# Fitting an antibody to a charged helical surface

A surface that mixes acids, bases and leucines poses an awkward problem: a binder must cover the greasy patches without burying a charge unpartnered or bringing like charges together. Our example is a helix-turn-helix domain-containing protein from Aurantimonadaceae, and the binder is an antibody Fv.

Target sequence: MTEAEAVSLKEAARRVRLSVDTIRRLNAKHGIGRQMGPRSPIEVSMPAVVMLRHGDLEALELLRLGRRQEPAVRRYLELAGSVQG

Starting design: VH: EVQLQESGPSLVKPSQTLSLTCSVTGDSITKILRSWIRKFPGNKLEYMGYIDSRGSADYHPSLKSRISITRDTSKNQYYLQLNSVTTEDTATYYCARSLGDYWGQGTSVTVSS VL: DIVLTQSPATLSVTPGDSVSLSCRASQSVSNNLHWYQQKSHESPRLLIKYATNRESGIPSRFSGSGSGTDFTLSINSVETEDFGMYFCQQISNFPVTFGGGTKLEIK

Computed backbone of the complex, before any changes:
């Protein structure tokens, strides 16, 4: 995930209107986040969270592979794209 | 229960086309991408390519000139075609769900005169 | 292409030993690395997803660690059914690539 796509668990939960615990469970199951160090907060890929919210596991796999030019992925990058919002 | 089963010839002559079928039960092939992967003698694995839920395929660059992955959604099957085979295409061929979260049992293909 | 180098090529152990298998990537793959087991005459089985996430049904003696370029699969107290081949796979960049494998065999 790019730096612009990385958000906190709390921010992801706010943007997709799910609980922080739900975002935590999605990360545990699908590996959509990172922790920069053992005491650092977990960040998650906002496009990946949106893909999971829509149940689109294929787009998620293509995102991981870096197939960002494919229409199936680009639509979620756009939906998640306002990091200044 | 999800099952993937490869089928096709076990022996193919050099320069011919290798054609394999993956028959899928217990899951729709249109839900998620589907892969072909092969294992050479000596335990080397090669990811060959995928077909996605919309029927669009992409391939390992080294195979791109001679490979085709297609599907028949009414039969819930997808296919591998590899043209102009040589003895170096001798391998066990696997179909797999997604990038490998579930694999078929594999089919051994020998390319020999 | 991202090259995955697995070491050692062969690891001979007695049941009950604890072991670590290494996978090193030629460039960062972040956490986009999976581990597979393949026993003789069987298909590969997914063990660990995304470097650390044990797949459902996989015994707790298997664990994965690492990120970026250096990854480890650990097996605590090897059991007789654990002998076979172990492969790492990166899914960070197309084409998807696998490591050359580590053979875990009985001493």

All structures here are computed, and every verdict on binding is a prediction drawn from a modelled interface, with nothing measured.

The prefixes H: and L: mark the antibody's heavy and light chains, each numbered sequentially. Unprefixed residues belong to the target, so H30 is a target histidine. One target helix presents L57, E58, E61, L62, R64 and L65, followed by a loop bearing R67 and E70. A second patch runs from A28 to R34.

Each mutant is built on the working design, the best so far, and replaces it only if predicted to bind better.

## The heavy chain along the helix

The first mutant changes K to S at position H:31 and L to Y at H:99, and the modelled complex seems far more loosely bound. H:31 makes no lasting contact either way. The tyrosine hydrogen-bonds to E61 but gives up the leucine's packing on L65, while H:L33 loses its packing on E58 and L62. Neither mutation can be blamed individually, and the starting design stays.

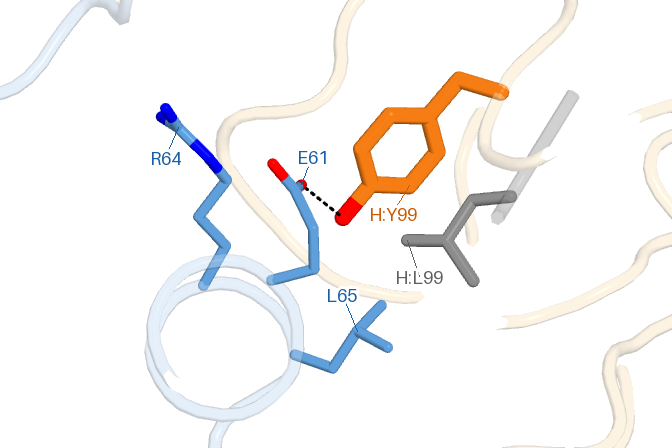
L to Y at H:99 beside E61, R64 and L65, with the old side chain gray, the new one orange and target residues blue. Only one of the repeated predictions is pictured each time, with dashes for its possible hydrogen bonds; the text follows the consensus of the predictions, so the two can differ.

Against the working design, the mutant with D to I at H:52 and S to V at H:98 wins on predicted affinity. The aspartate sat near two other acids, E58 and E70, whereas isoleucine packs on E58 and L62. Valine turns a glancing contact with E61 into packing, and H:R54 gains a salt bridge to E70. Relief of repulsion plausibly helps, though the credit is shared. Both mutations are carried forward.

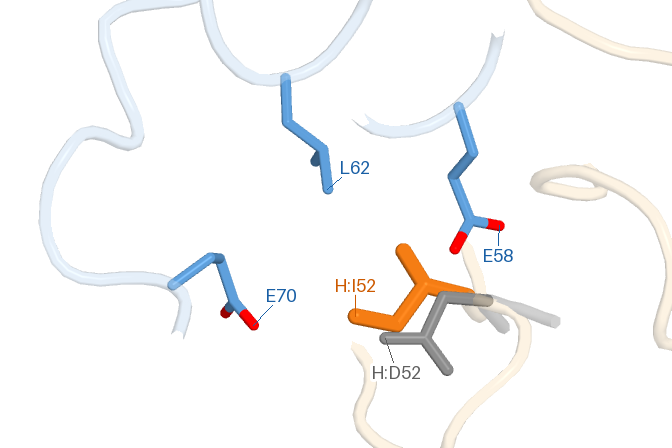
D to I at H:52, shown with E58, L62 and E70.

Flag on I to F at H:52 with P to L at L:95: a possible large affinity loss. The model cannot place this mutant with confidence, so there are no new contacts to read. Phenylalanine may be too bulky for the isoleucine's spot, or removing the proline, which had no stable target contact, may reshape CDR-L3.

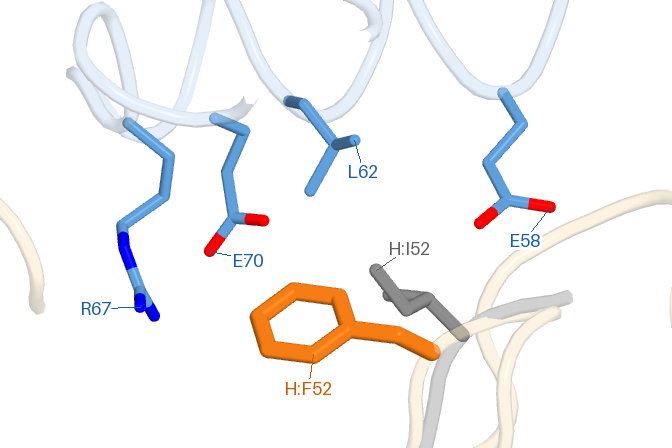
I to F at H:52, shown with E58, L62, R67 and E70.

With I to D at H:52 and D to Y at H:58, predicted recognition of the target is far poorer than in the working design. Again no reliable pose emerges. The pair returns an acid to an acidic neighbourhood and removes H:D58's salt bridge partner for R67. The starting design docked with H:D52, so that residue alone is an unlikely explanation.

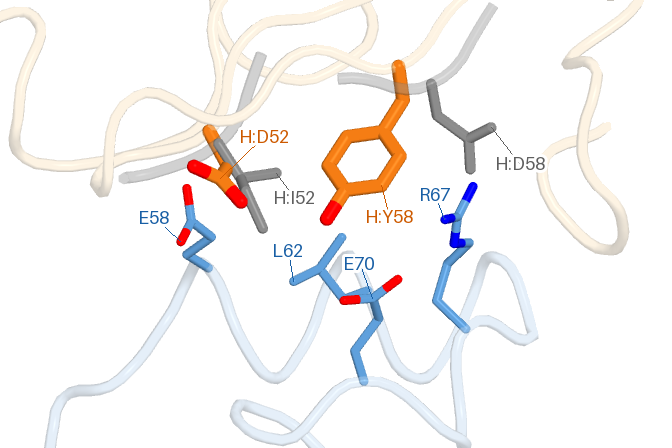
I to D at H:52 and D to Y at H:58, shown with E58, L62, R67 and E70.

## Hydrogen bonds around the rim

For the mutant with N to Y at L:53 and F to K at L:94, predicted affinity declines steeply. L:N53 hydrogen-bonded to the backbone of A28, where tyrosine only packs. L:F94 lay against R67 and made a backbone-to-backbone hydrogen bond with L65. Lysine keeps neither contact and puts a positive charge near the arginine, a likely penalty.

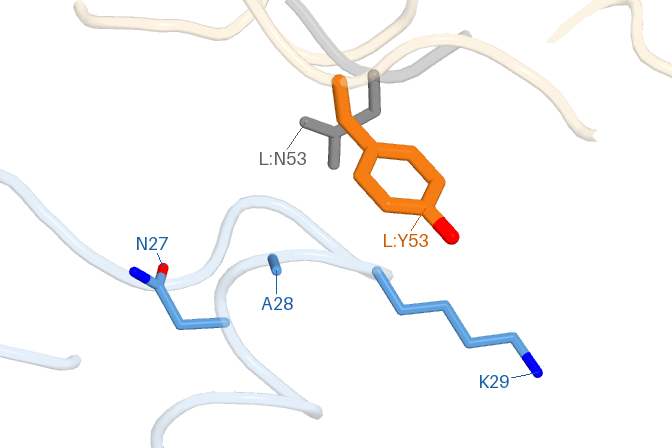
N to Y at L:53, shown with N27, A28 and K29.

After S to H at H:53 and V to I at L:96, the binder is expected to lose affinity relative to the working design. The isoleucine reaches L65, but histidine drops the serine's side-chain hydrogen bond to E58, keeping only the backbone one. H:L33 also loses its backbone bond to E58. A small hydroxyl probably fits this carboxylate better than a ring does.

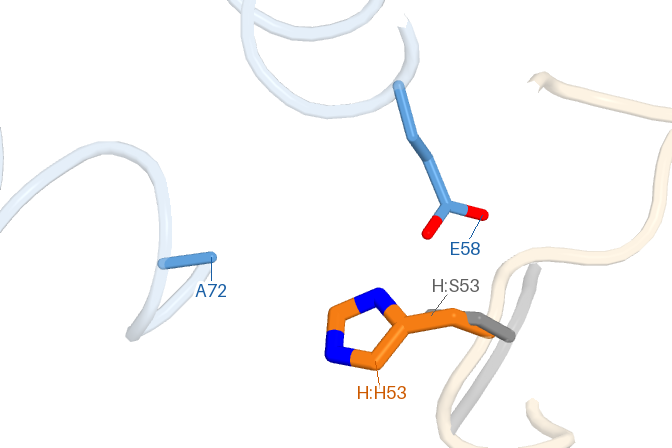
S to H at H:53, shown with E58 and A72.

## CDR-H3 and its neighbours on both chains

With I to V at H:32, L to Y at H:99, Y to H at L:50 and S to A at L:92, the modelled complex seems more tightly bound. H:Y99 now keeps the leucine's packing on L65, which it lost in the first mutant, and adds hydrogen bonds to E61's side chain and backbone.

Meanwhile, H:V32 only grazes L57 and E58, where isoleucine packed. L:H50 bonds to the backbone of H30 but gives up the tyrosine's contacts with E61 and R64, although L:N32 and L:I91 now pack on R64. L:92 stays peripheral. All four mutations enter the working design, their separate effects unresolved.

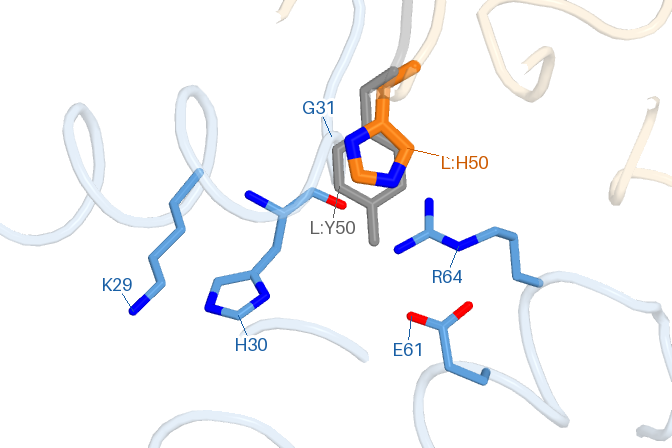
Y to H at L:50, shown with K29, H30, G31, E61 and R64.

Against this working design, the mutant with I to G at H:52 and Y to P at H:99 loses heavily on predicted affinity. Glycine has no side chain to cover E58, L62 and E70, and proline merely brushes E61, with no hydrogen bonds or L65 packing. The H:R54 salt bridge goes too. Two well-filled sites are emptied at once, which probably explains the drop.

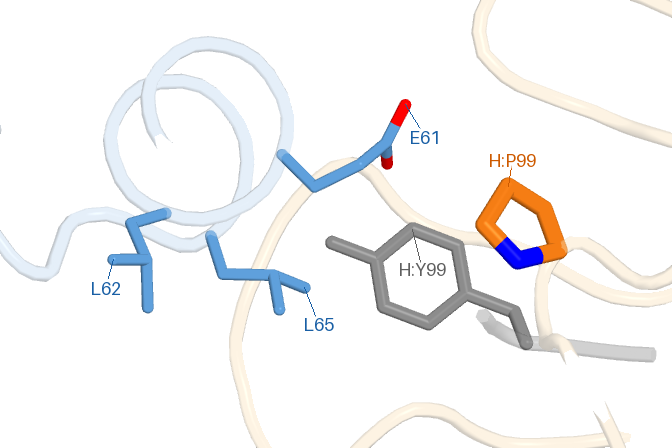
Y to P at H:99, shown with E61, L62 and L65.

Flag on D to N at H:58 with N to D at L:31: a possible large loss of affinity. Asparagine is about the size of aspartate, but lacks the charge for a salt bridge and hardly touches R67. L:31 goes from skimming G31 and G33 to no lasting contact. The pose shifts, and L:F94 loses its hold on L65 and R67. The salt bridge may therefore help position the whole antibody, though it is not tested alone.

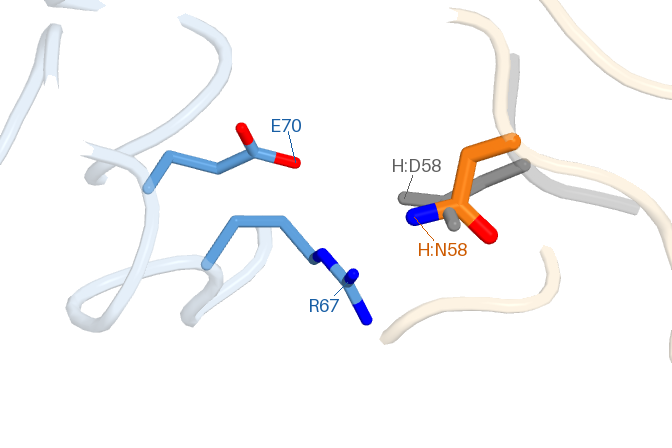
D to N at H:58, shown with R67 and E70.

With Y to W at H:99 and V to F at L:96, predicted recognition is much poorer than in the working design. Local contacts hardly explain this: tryptophan keeps one hydrogen bond to E61 and packs on E61, R64 and L65, while phenylalanine touches L65 as valine did. Further away, however, H:L33 and H:I52 lose contacts with E58, and H:Y50 leaves L62. The two larger rings may push the heavy chain out of register.

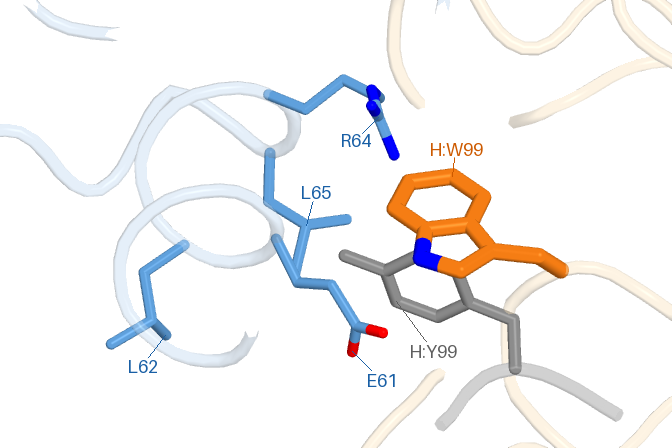
Y to W at H:99, shown with E61, L62, R64 and L65.

For the mutant with V to I at H:32 and H to Y at L:50, predicted affinity improves. Isoleucine's extra carbon restores packing on L57 and E58. Tyrosine keeps the histidine's contacts with H30 and G31, and also packs on and hydrogen-bonds to R64. H:Y99 loses its bond to the E61 backbone, apparently an affordable cost.

Both reversions are kept. They suggest that the earlier four-mutation gain came from H:Y99, L:A92 or both, and that a winning group can carry unhelpful passengers.

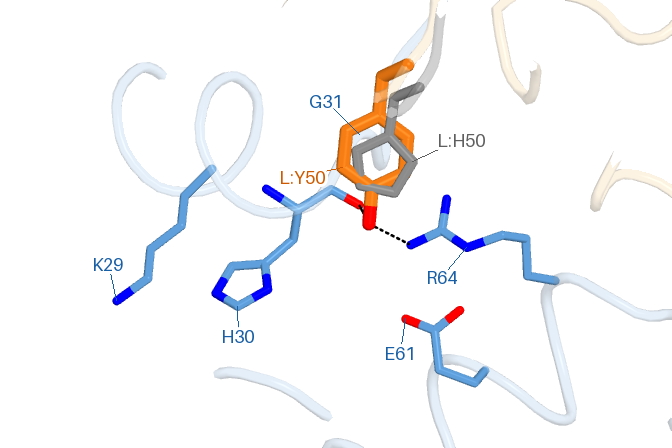
H to Y at L:50, shown with K29, H30, G31, E61 and R64.

## The residues facing E61 and R64

After Y to K at H:99 and Y to P at L:50, the binder is expected to show a large loss in affinity. Lysine might seem a natural partner for E61, but it only packs there, forming no salt bridge and leaving L65. Proline touches G31 but loses the tyrosine's grip on H30 and R64. Opposite charges evidently need the right geometry as well.

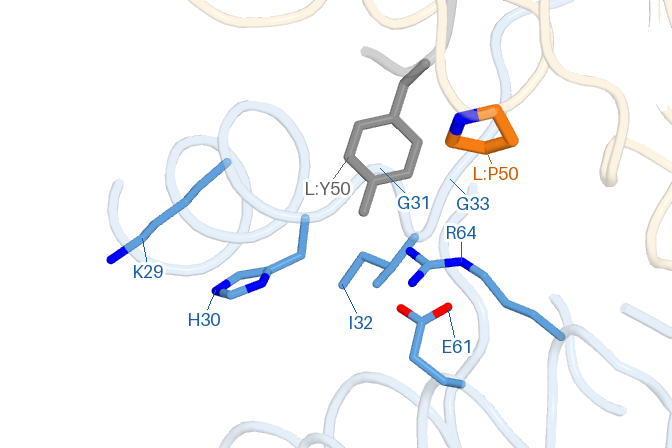
Y to P at L:50, shown with H30, G31, E61 and R64.

With Y to L at H:99, R to L at L:54, I to V at L:91 and A to S at L:92, the modelled complex seems more loosely bound. H:L99 still covers L65 but cannot hydrogen-bond to E61, and L:V91 falls short of packing on R64. L:54 remains clear of the target and L:92 marginal. The retained L65 contact may be why this loss is milder than the previous one.

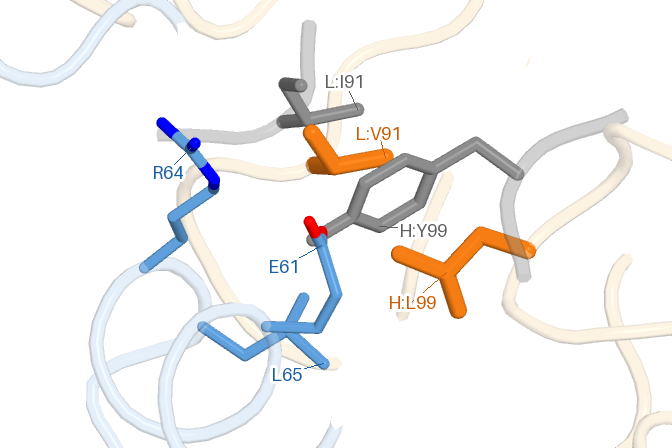
Y to L at H:99 and I to V at L:91, shown with E61, R64 and L65.

Against the working design, the mutant with Y to N at H:99, Y to A at L:50, I to V at L:91 and A to Q at L:92 loses badly on predicted affinity. Asparagine scarcely reaches E61, and alanine abandons H30 and R64. L:V91 does pack on R64 this time, and L:Q92 adds little, so the missing tyrosines are the likelier cause. H:I32 and H:L33 also lose contacts with E58.

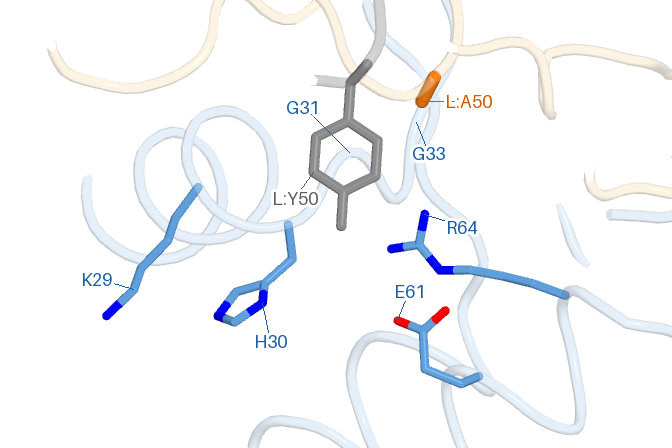
Y to A at L:50, shown with H30, G31, E61 and R64.

Flag on I to Y at H:32 with Y to D at H:99: a possible steep fall in affinity. H:Y32 packs on L57 but no longer on E58, and H:L33 loses its backbone bond there. H:D99 holds no contact with the target, as might be expected of a short acid replacing a ring beside E61 and L65.

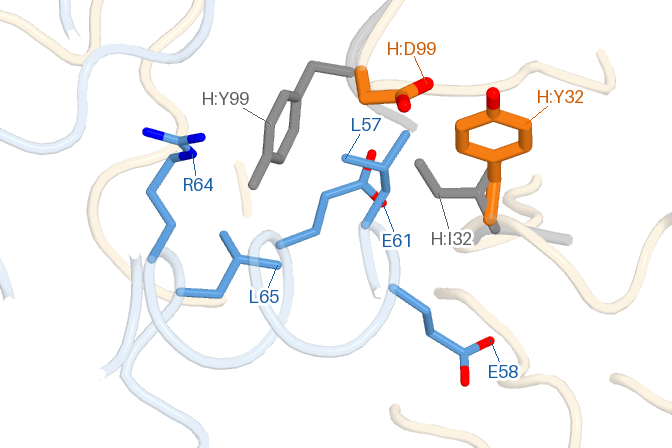
I to Y at H:32 and Y to D at H:99, shown with L57, E58, E61, R64 and L65.

## What the target asks of a binder

The best design overall is the one reached by restoring H:I32 and L:Y50: VH: EVQLQESGPSLVKPSQTLSLTCSVTGDSITKILRSWIRKFPGNKLEYMGYIISRGSADYHPSLKSRISITRDTSKNQYYLQLNSVTTEDTATYYCARVYGDYWGQGTSVTVSS VL: DIVLTQSPATLSVTPGDSVSLSCRASQSVSNNLHWYQQKSHESPRLLIKYATNRESGIPSRFSGSGSGTDFTLSINSVETEDFGMYFCQQIANFPVTFGGGTKLEIK

Its modelled interface is confident, and it is predicted to bind far better than the start. It carries four mutations: D to I at H:52, S to V at H:98, L to Y at H:99 and S to A at L:92.

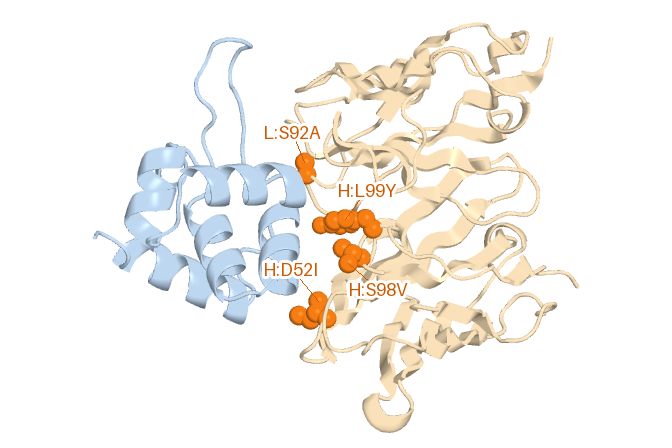
The whole complex, with the target pale blue, the binder pale orange and side chains that differ from the start as orange spheres.

The predictions favor medium-sized aliphatic side chains along the helix: H:I32 on L57 and E58, H:I52 among E58, L62 and E70, H:V98 on E61, and L:I91 on R64. They favor tyrosine where packing and hydrogen bonding are needed together, at L:50 between H30 and R64 and, in this setting, at H:99 between E61 and L65.

Around this core, they favor keeping the hydrogen bonds from H:S53 and the H:L33 backbone to E58, and from L:N53 to A28. The target's loop is best met by H:D58 pairing with R67, H:R54 pairing with E70, and L:F94 lying against L65 and R67.

Since mutations always came in groups, the warnings are inferences too. The predictions argue against acids at H:52 or H:99, a positive charge at L:94, neutralizing H:58, shrinking the tyrosines at H:99 and L:50, and crowding the interface with larger rings that may dislodge the heavy chain from E58.